# Editing a minibinder against a DinB-like protein

The target was a DinB-like domain-containing protein from Bacteroidota.

Target sequence: MYLKEPIVNLFAQLSELLKALTDDQFIKQIPIMSSATIGQHMRHIIEFYLALDQGYISGEVNYDQRKRDHAIETDRYFAIAKLQQIAASIEKPNHQLLLAANYTIANNDEFTVPSSYYRELVYNLEHTVHHMALIRIAVAEFSSISLPIDFGLAISTLKYRNECAQ

Starting binder sequence: PTAEELEEALREAAVAIVRYFYGPGAPEFRPDSLPPGSPEGWLLFLRDLVRDFPSLDAALEFARTLAAALRR

Predicted structure:
Amino acid sequence: MYLKEPIVNLFAQLSELLKALTDDQFIKQIPIMSSATIGQHMRHIIEFYLALDQGYISGEVNYDQRKRDHAIETDRYFAIAKLQQIAASIEKPNHQLLLAANYTIANNDEFTVPSSYYRELVYNLEHTVHHMALIRIAVAEFSSISLPIDFGLAISTLKYRNECAQ
Amino acid sequence: PTAEELEEALREAAVAIVRYFYGPGAPEFRPDSLPPGSPEGWLLFLRDLVRDFPSLDAALEFARTLAAALRR
Repeated sequence: MYLKEPIVNLFAQLSELLKALTDDQFIKQIPIMSSATIGQHMRHIIEFYLALDQGYISGEVNYDQRKRDHAIETDRYFAIAKLQQIAASIEKPNHQLLLAANYTIANNDEFTVPSSYYRELVYNLEHTVHHMALIRIAVAEFSSISLPIDFGLAISTLKYRNECAQ
Repeated sequence: PTAEELEEALREAAVAIVRYFYGPGAPEFRPDSLPPGSPEGWLLFLRDLVRDFPSLDAALEFARTLAAALRR
């Protein structure tokens, strides 16, 4: 599966960041992000992949209705363990799925569209990259933290997306 | 605050993010996305993110704070 490598590479970058953070930095409310924390960004990343794992079994994924586990946002080693869990089971055959979505803020109007496991993995990879861009902004508040030059860079996902679209 | 006010603030935040990462004077490193620098992709991401916030007020404060910080 071509998607495993780019996802696992980003997970390694996130795990190394989480090891470098203190417990306080993981849960710190960063002024430029108001009440958002690095832990909350990590919980979003992890829960979306876990929701997709459940959707693989049930045949439908709904990220809005995903199970919430707030321990992920307060315990950085629990978050690392969840990343490892996701990586260990990410390689599966492609599978038809329904995506339940809501594109409005104000209400619960949902609709379903056809999707697939591999299409949702591409979405989750992009979702991870978006969170990592915001995490980079948050980490800039910490003078003690240095990110690798390629943090959140997924050039190989462009090549895979082009192949998968065929 | 209204859903319309939040939507406008999220659009402003999405534009600020795109300018910050892809505009003049942007940092050397930038996130990879396709299409690159699209405010629409960032808007969808921000909409999903703020659904987890405890209130419309919290979401609005986040969007406005982020947009203001990135324009500086």

Nothing here was measured: every structure and every effect on binding came from a computational prediction.

## Step 1: F29->H and F45->Y

We begin with F29->H and F45->Y, which sent computed binding sharply down. The binder's loop residue F29 had rested against target R136, F151 and L153, whereas the more polar histidine reached only target I149. On binder helix 2, Y45 kept the phenylalanine's contacts with target H127, H130, H131 and L134, and added a hydrogen bond to H131. So a new hydrogen bond was no guarantee of progress. Lost loop packing or the cost of burying a hydroxyl may have outweighed it.

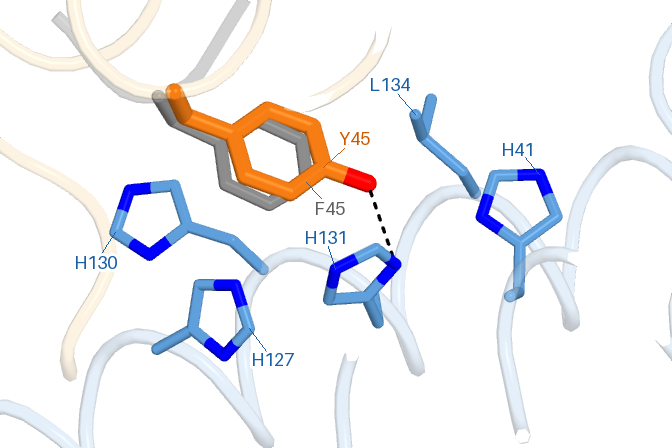
Binder edit F45->Y, with the old side chain in gray, the new one in orange, and target H127, H130, H131 and L134 in blue. Dashes in these pictures mark polar contacts in a single prediction; some don't hold up in repeat predictions, and the text doesn't count them.

## Step 2: L49->Y and T65->N

With L49->Y and T65->N, the design was predicted to bind far worse. Binder L49, on helix 2, had touched target H44, and T65, on helix 3, had lain against target I32 and S34. The variant could not be placed reliably, so there were no new contacts to read. Asparagine lacks threonine's methyl group and might suit an isoleucine neighbor less well.

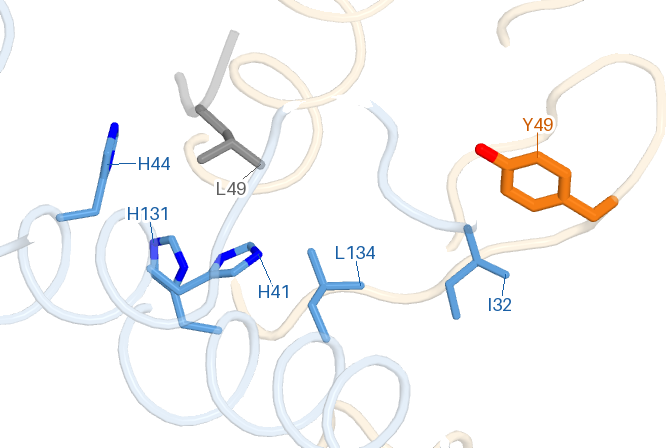
Binder edit L49->Y, overlaid on the parent's pose, near target H41, H44 and H131.

## Step 3: F21->L and L49->Y

Pairing F21->L with L49->Y made predicted binding stronger. On binder helix 1, L21 still met target A133 and I137, while Y49 reached beyond target H44 to H41 and H131. An aromatic ring plausibly covered these histidines better than leucine had. The pose shifted, and target R136 exchanged its contact with binder F29 for a salt bridge to binder E28.

Since tyrosine was tolerated here, suspicion for step 2 fell on T65->N. This variant became the parent sequence, the one on which further edits were made.

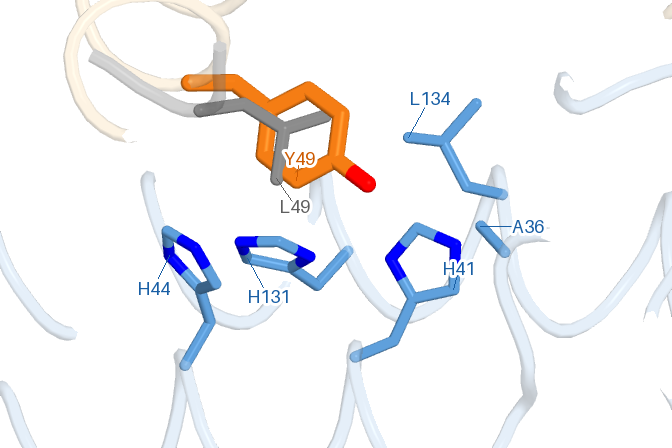
Binder edit L49->Y beside target H41, H44, H131 and L134.

## Step 4: P35->V and F45->Y

Computed binding fell steeply with P35->V and F45->Y, and the model found no trustworthy arrangement for the complex. The binder's loop residue P35 had made no consistent target contact, but F45 had sat among target H127, H130, H131 and L134. Tyrosine at 45 had now featured in two setbacks, suggesting that this site preferred a plain ring, though removing proline could also have loosened the loop.

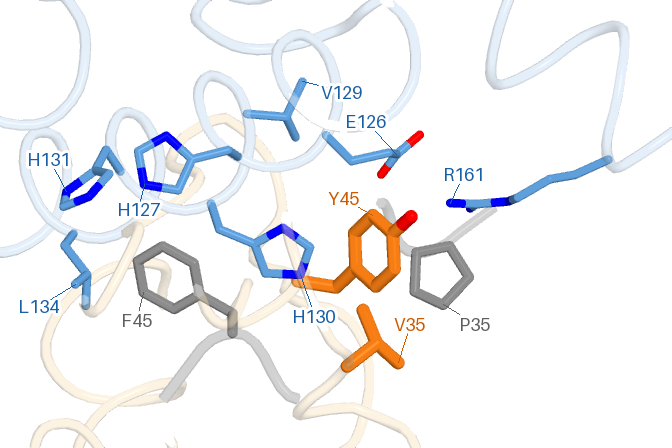
Binder edits F45->Y and P35->V, overlaid on the parent's pose, with target E126, H127, H130 and H131.

## Step 5: R30->K and L66->N

The variant carrying R30->K and L66->N was expected to be a much weaker binder, and its position on the target was uncertain. Binder R30, in the loop, had leaned on target I149. Binder L66, on helix 3, had only grazed target I32, M33 and L134. Lysine preserved the charge, so the more drastic change was putting a polar amide in those greasy surroundings.

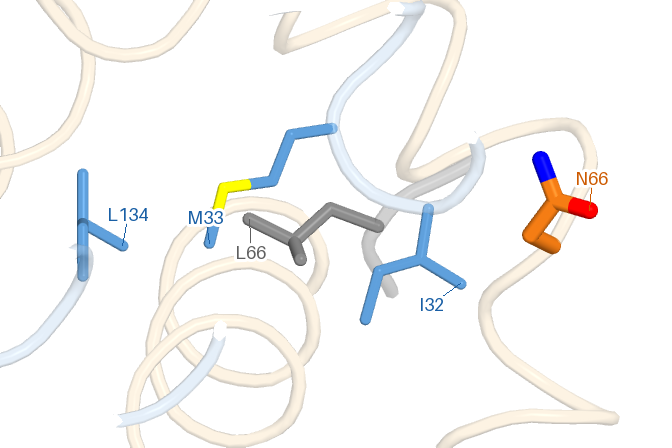
Binder edit L66->N, overlaid on the parent's pose, near target I32, M33 and L134.

## Step 6: L6->V and D52->E

After L6->V and D52->E, predicted binding was about the same. Valine on binder helix 1 still touched target I105. Glutamate on helix 2 lost the hydrogen bond to target H44, but stayed against that ring and kept the salt bridges to target R66 and R68. Charge apparently mattered more there than length.

Elsewhere, binder L21 left target I137 and binder E28 lost its salt bridge to target R136, at little apparent cost. The parent sequence was retained.

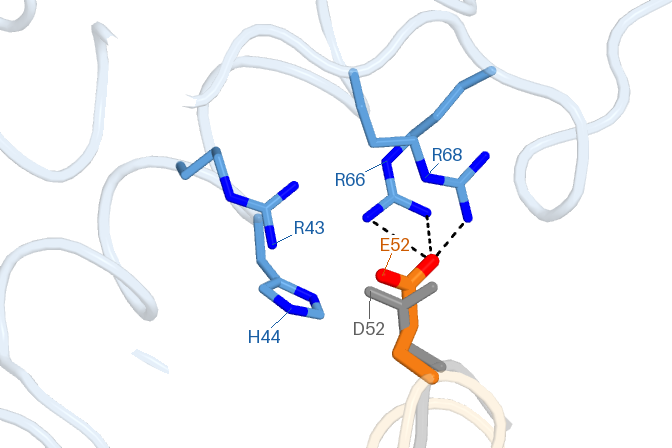
Binder edit D52->E with target R43, H44, R66 and R68.

## Step 7: F45->M and R51->Y

Next came F45->M and R51->Y, and predicted binding was far weaker, with no dependable pose. Methionine removed the flat ring that had lain against target H127, H130 and H131. Tyrosine removed the charge of binder R51, on helix 2, which had formed a salt bridge with target D64 and a hydrogen bond to the backbone of target N102. Either loss could have been enough.

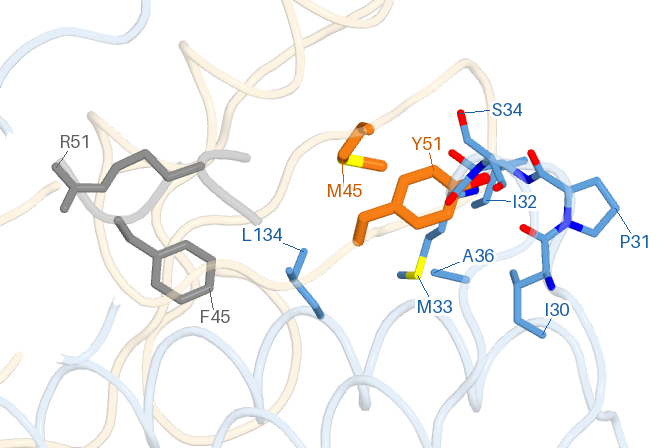
Binder edits R51->Y and F45->M, overlaid on the parent's pose, with target I32, M33, S34 and L134.

## Step 8: L21->A and P35->E

L21->A with P35->E drove computed binding far down, and the binder no longer settled into a convincing position. Binder L21 had covered target A133 and I137, a nonpolar patch that alanine was probably too short to fill. Glutamate also introduced charge and flexibility into the binder's loop, where proline had lacked a lasting target partner.

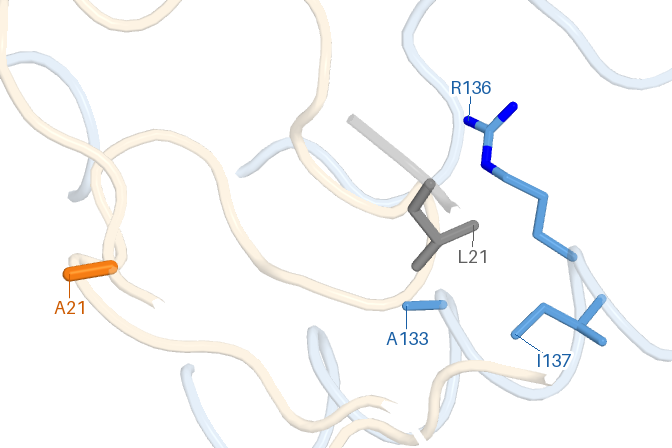
Binder edit L21->A, overlaid on the parent's pose, near target A133, R136 and I137.

## Step 9: L6->R and R30->K

The design with L6->R and R30->K was predicted to bind much worse and could not be positioned with confidence. Binder L6 had met target I105, a nonpolar partner better suited to leucine or valine than to arginine. But R30->K, which altered the binder's contact residue for target I149, had now appeared in two large declines, so we could not assume it was harmless.

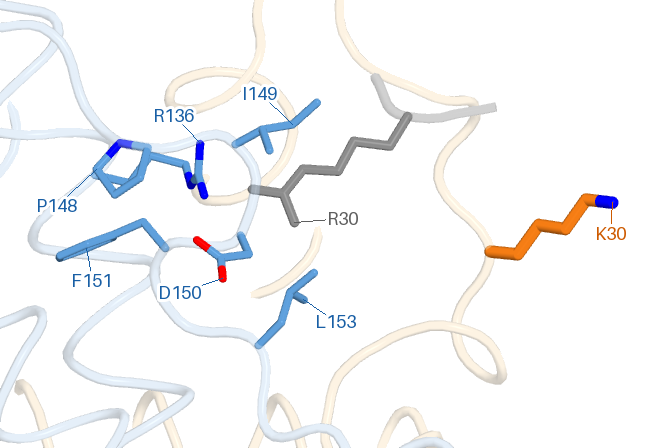
Binder edit R30->K, overlaid on the parent's pose, near target R136, I149 and F151.

## Step 10: P35->E and W42->N

Predicted binding was much weaker with P35->E and W42->N. On binder helix 2, W42 had spanned target H130, A133 and L134, but asparagine reached only H130. E35 found no regular partner.

As the pose shifted, binder P36 picked up target E126, while binder L21 left target I137, D52 stopped resting on target H44, and E28 lost its salt bridge. Losing tryptophan's broad nonpolar face was the likeliest cause, though glutamate at 35 had also been present in step 8.

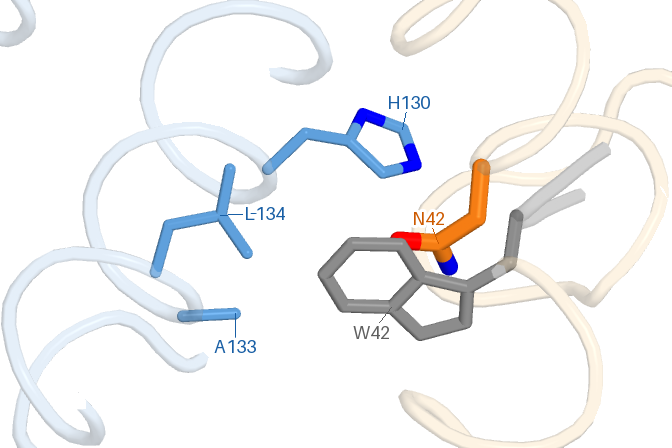
Binder edit W42->N beside target H130, A133 and L134.

## Step 11: R51->Q and L66->Q

Two glutamines, R51->Q and L66->Q, gave what was expected to be a far weaker binder, with an unresolved placement. Glutamine could donate hydrogen bonds, but could not reproduce binder R51's salt bridge to target D64. At binder position 66, it again put an amide where leucine had skirted target I32, M33 and L134.

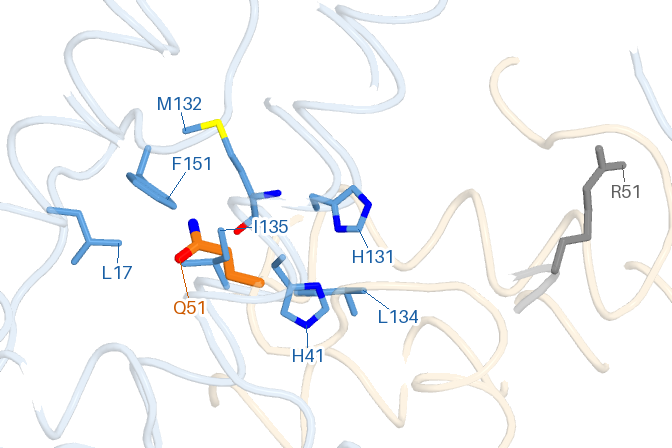
Binder edit R51->Q, overlaid on the parent's pose, with target H41, H131, M132 and L134.

## Step 12: E28->R and W42->F

Computed binding dropped a long way after E28->R and W42->F, leaving no reliable picture of the complex. The binder's loop residue E28 had paired with target R136, so arginine threatened to turn attraction into repulsion. Phenylalanine kept position 42 aromatic but offered less surface for target H130, A133 and L134. Those two effects could not be separated.

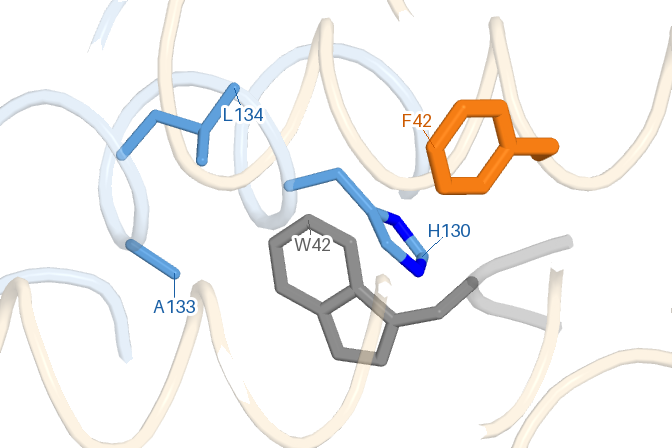
Binder edit W42->F, overlaid on the parent's pose, beside target H130, A133 and L134.

## Step 13: E28->L and E61->R

With E28->L and E61->R, the binder was predicted to bind far worse, and its pose was in doubt. Leucine could not form the salt bridge to target R136, yet step 6 had lost that bridge without clear harm. Binder E61, on helix 3, had only brushed target S34. The contacts did not really explain a fall this large.

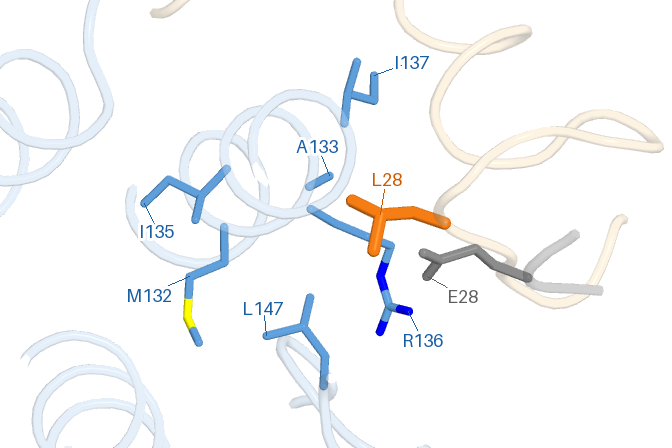
Binder edit E28->L, overlaid on the parent's pose, near target A133, R136 and I137.

## Step 14: A16->E and L56->R

Computed binding went up with A16->E and L56->R. Neither new side chain held a steady target contact: binder position 16, on helix 1, had none before, and position 56, on helix 3, gave up a faint touch on target I105.

The pose moved, bringing binder L21 to target L153 and binder P36 to target E126, while L21 left target I137 and the E28 salt bridge disappeared. Any benefit was presumably indirect, perhaps through how the binder's helices sat together. This became the parent sequence.

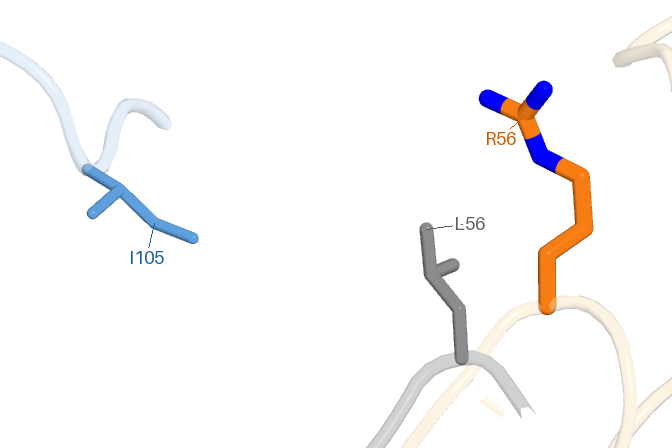
Binder edit L56->R near target I105.

## Step 15: Y22->F and F62->Q

Y22->F and F62->Q left predicted binding far weaker. On binder helix 1, Y22 had lain against target L153 and T157, and phenylalanine held neither contact. On helix 3, F62 had covered target M33 and S34. Glutamine hydrogen-bonded with S34 but let go of M33, which binder L66 picked up as the pose shifted. As in step 1, new hydrogen bonding apparently did not make up for lost aromatic packing.

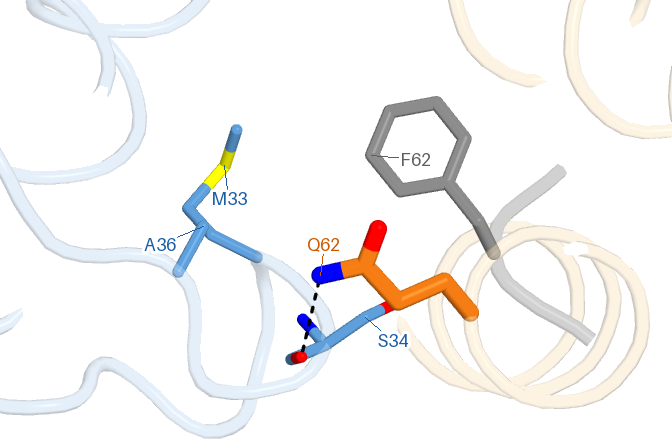
Binder edit F62->Q beside target M33, S34 and A36.

## Step 16: A13->L and P35->D

The design with A13->L and P35->D was predicted to bind better. Binder position 13, on helix 1, made no stable target contact before or after. In the loop, proline had only just reached target S156, whereas aspartate formed a hydrogen bond to it. Binder P24 also gained a backbone hydrogen bond to target Y160, and binder L66 settled against target I32.

A short carboxylate suits a serine hydroxyl, but L13 might have helped from within the binder. Valine and glutamate at 35 had been tried on an earlier parent with other edits, so they offered no clean comparison. Both edits joined the parent sequence.

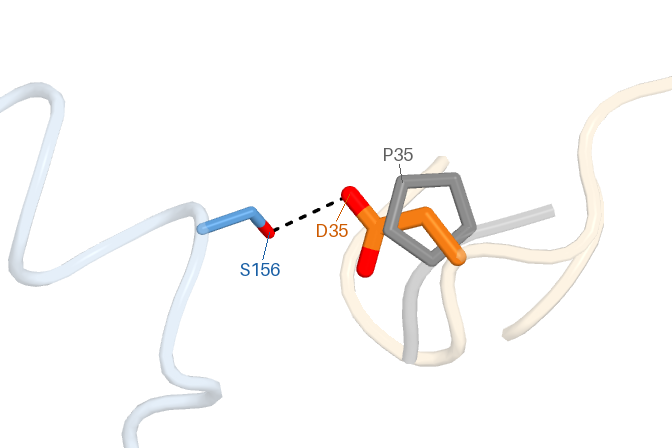
Binder edit P35->D beside target S156.

## Step 17: T65->M and L66->S

Computed binding went down with T65->M and L66->S. Both original residues, on binder helix 3, had rested on target I32. Methionine made no persistent contact, and serine replaced leucine's packing with a hydrogen bond to the I32 backbone. Leaving that isoleucine less covered probably cost more than the bond returned.

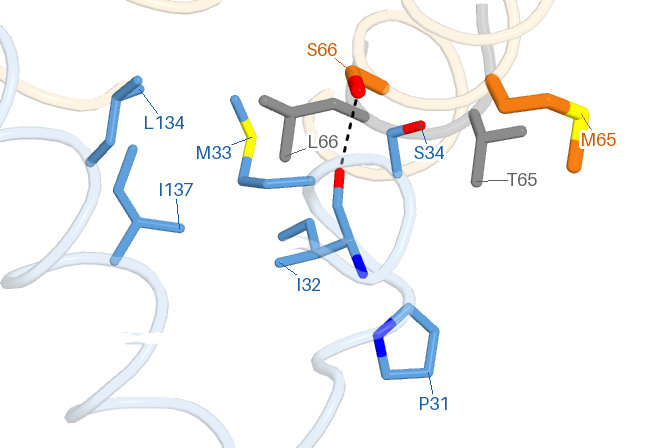
Binder edits L66->S and T65->M with target I32, M33, S34 and L134.

## Step 18: L21->F and Y49->L

L21->F and Y49->L reversed step 3, and predicted binding hardly changed. Binder F21 kept its contacts with target A133 and L153 and its backbone hydrogen bond to target R161, and added target R136 and I137. Binder L49 only skimmed target H44, H131 and L134, while binder D52 regained its hydrogen bond to H44.

Gains and losses may have cancelled, or the intervening edits may have made the step 3 pair less important. The parent sequence kept L21 and Y49.

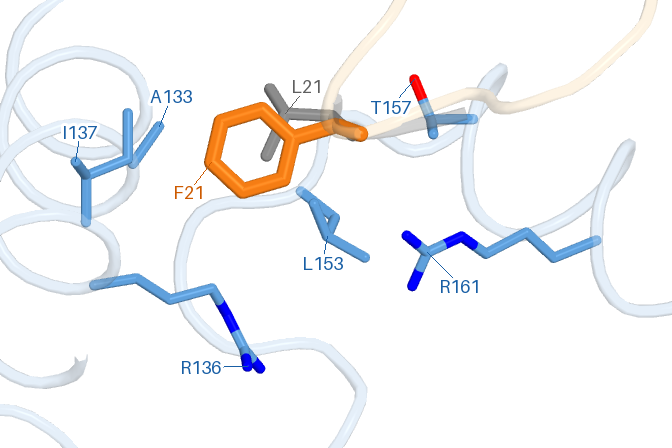
Binder edit L21->F with target A133, R136, I137, L153 and R161.

## Step 19: R51->L and F62->M

The combination of R51->L and F62->M was expected to be a much weaker binder, and no credible pose emerged. Leucine could supply neither the salt bridge to target D64 nor the side-chain hydrogen bond to the backbone of target N102. Methionine kept binder position 62 nonpolar but lacked the ring that had covered target M33 and S34. The parent sequence stood.

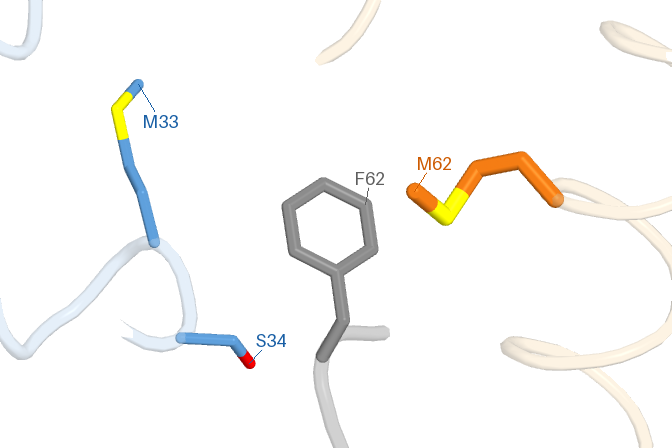
Binder edit F62->M, overlaid on the parent's pose, near target M33 and S34.

## What this target wants from a binder

The best design came from step 16 and carried A13->L, A16->E, F21->L, P35->D, L49->Y and L56->R. It was predicted to bind far better than the starting design, with a confidently modelled interface.

Final binder sequence: PTAEELEEALRELAVEIVRYLYGPGAPEFRPDSLDPGSPEGWLLFLRDYVRDFPSRDAALEFARTLAAALRR

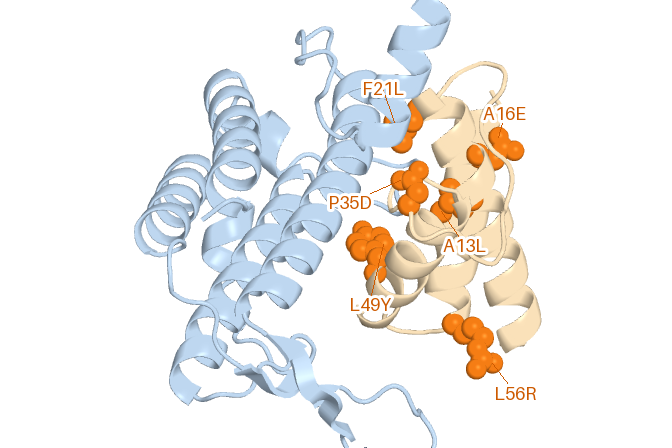
The final complex, with the target in pale blue, the binder in pale orange, and side chains that differ from the start as orange spheres.

Because edits always came in pairs, these preferences are inferences. At the center, the predictions favored large aromatics on binder helix 2: W42 against target H130, A133 and L134, and F45 against target H127, H130, H131 and L134. Further along, they favored a positive R51 for target D64 and an acid at 52, aspartate or glutamate, for target R66 and R68.

On one flank, they favored binder F62 over target M33 and S34, with T65 and L66 covering target I32. On the other, they favored a bulky nonpolar residue at binder position 21 near target A133 and L153, with Y22 and D35 hydrogen-bonding to target S156. L21 with Y49 and F21 with L49 served about equally in the final background. Binder Y20 and L70 against target I137, and A69 against target I32, also contributed contacts but were never varied.

The predictions argued against shrinking W42, replacing F45 even with tyrosine, removing the charge at 51, making 66 polar, or trading nonpolar packing for a hydrogen bond. They also left room for edits away from the contact surface, since every gain after step 3 included a residue with no steady hold on the target.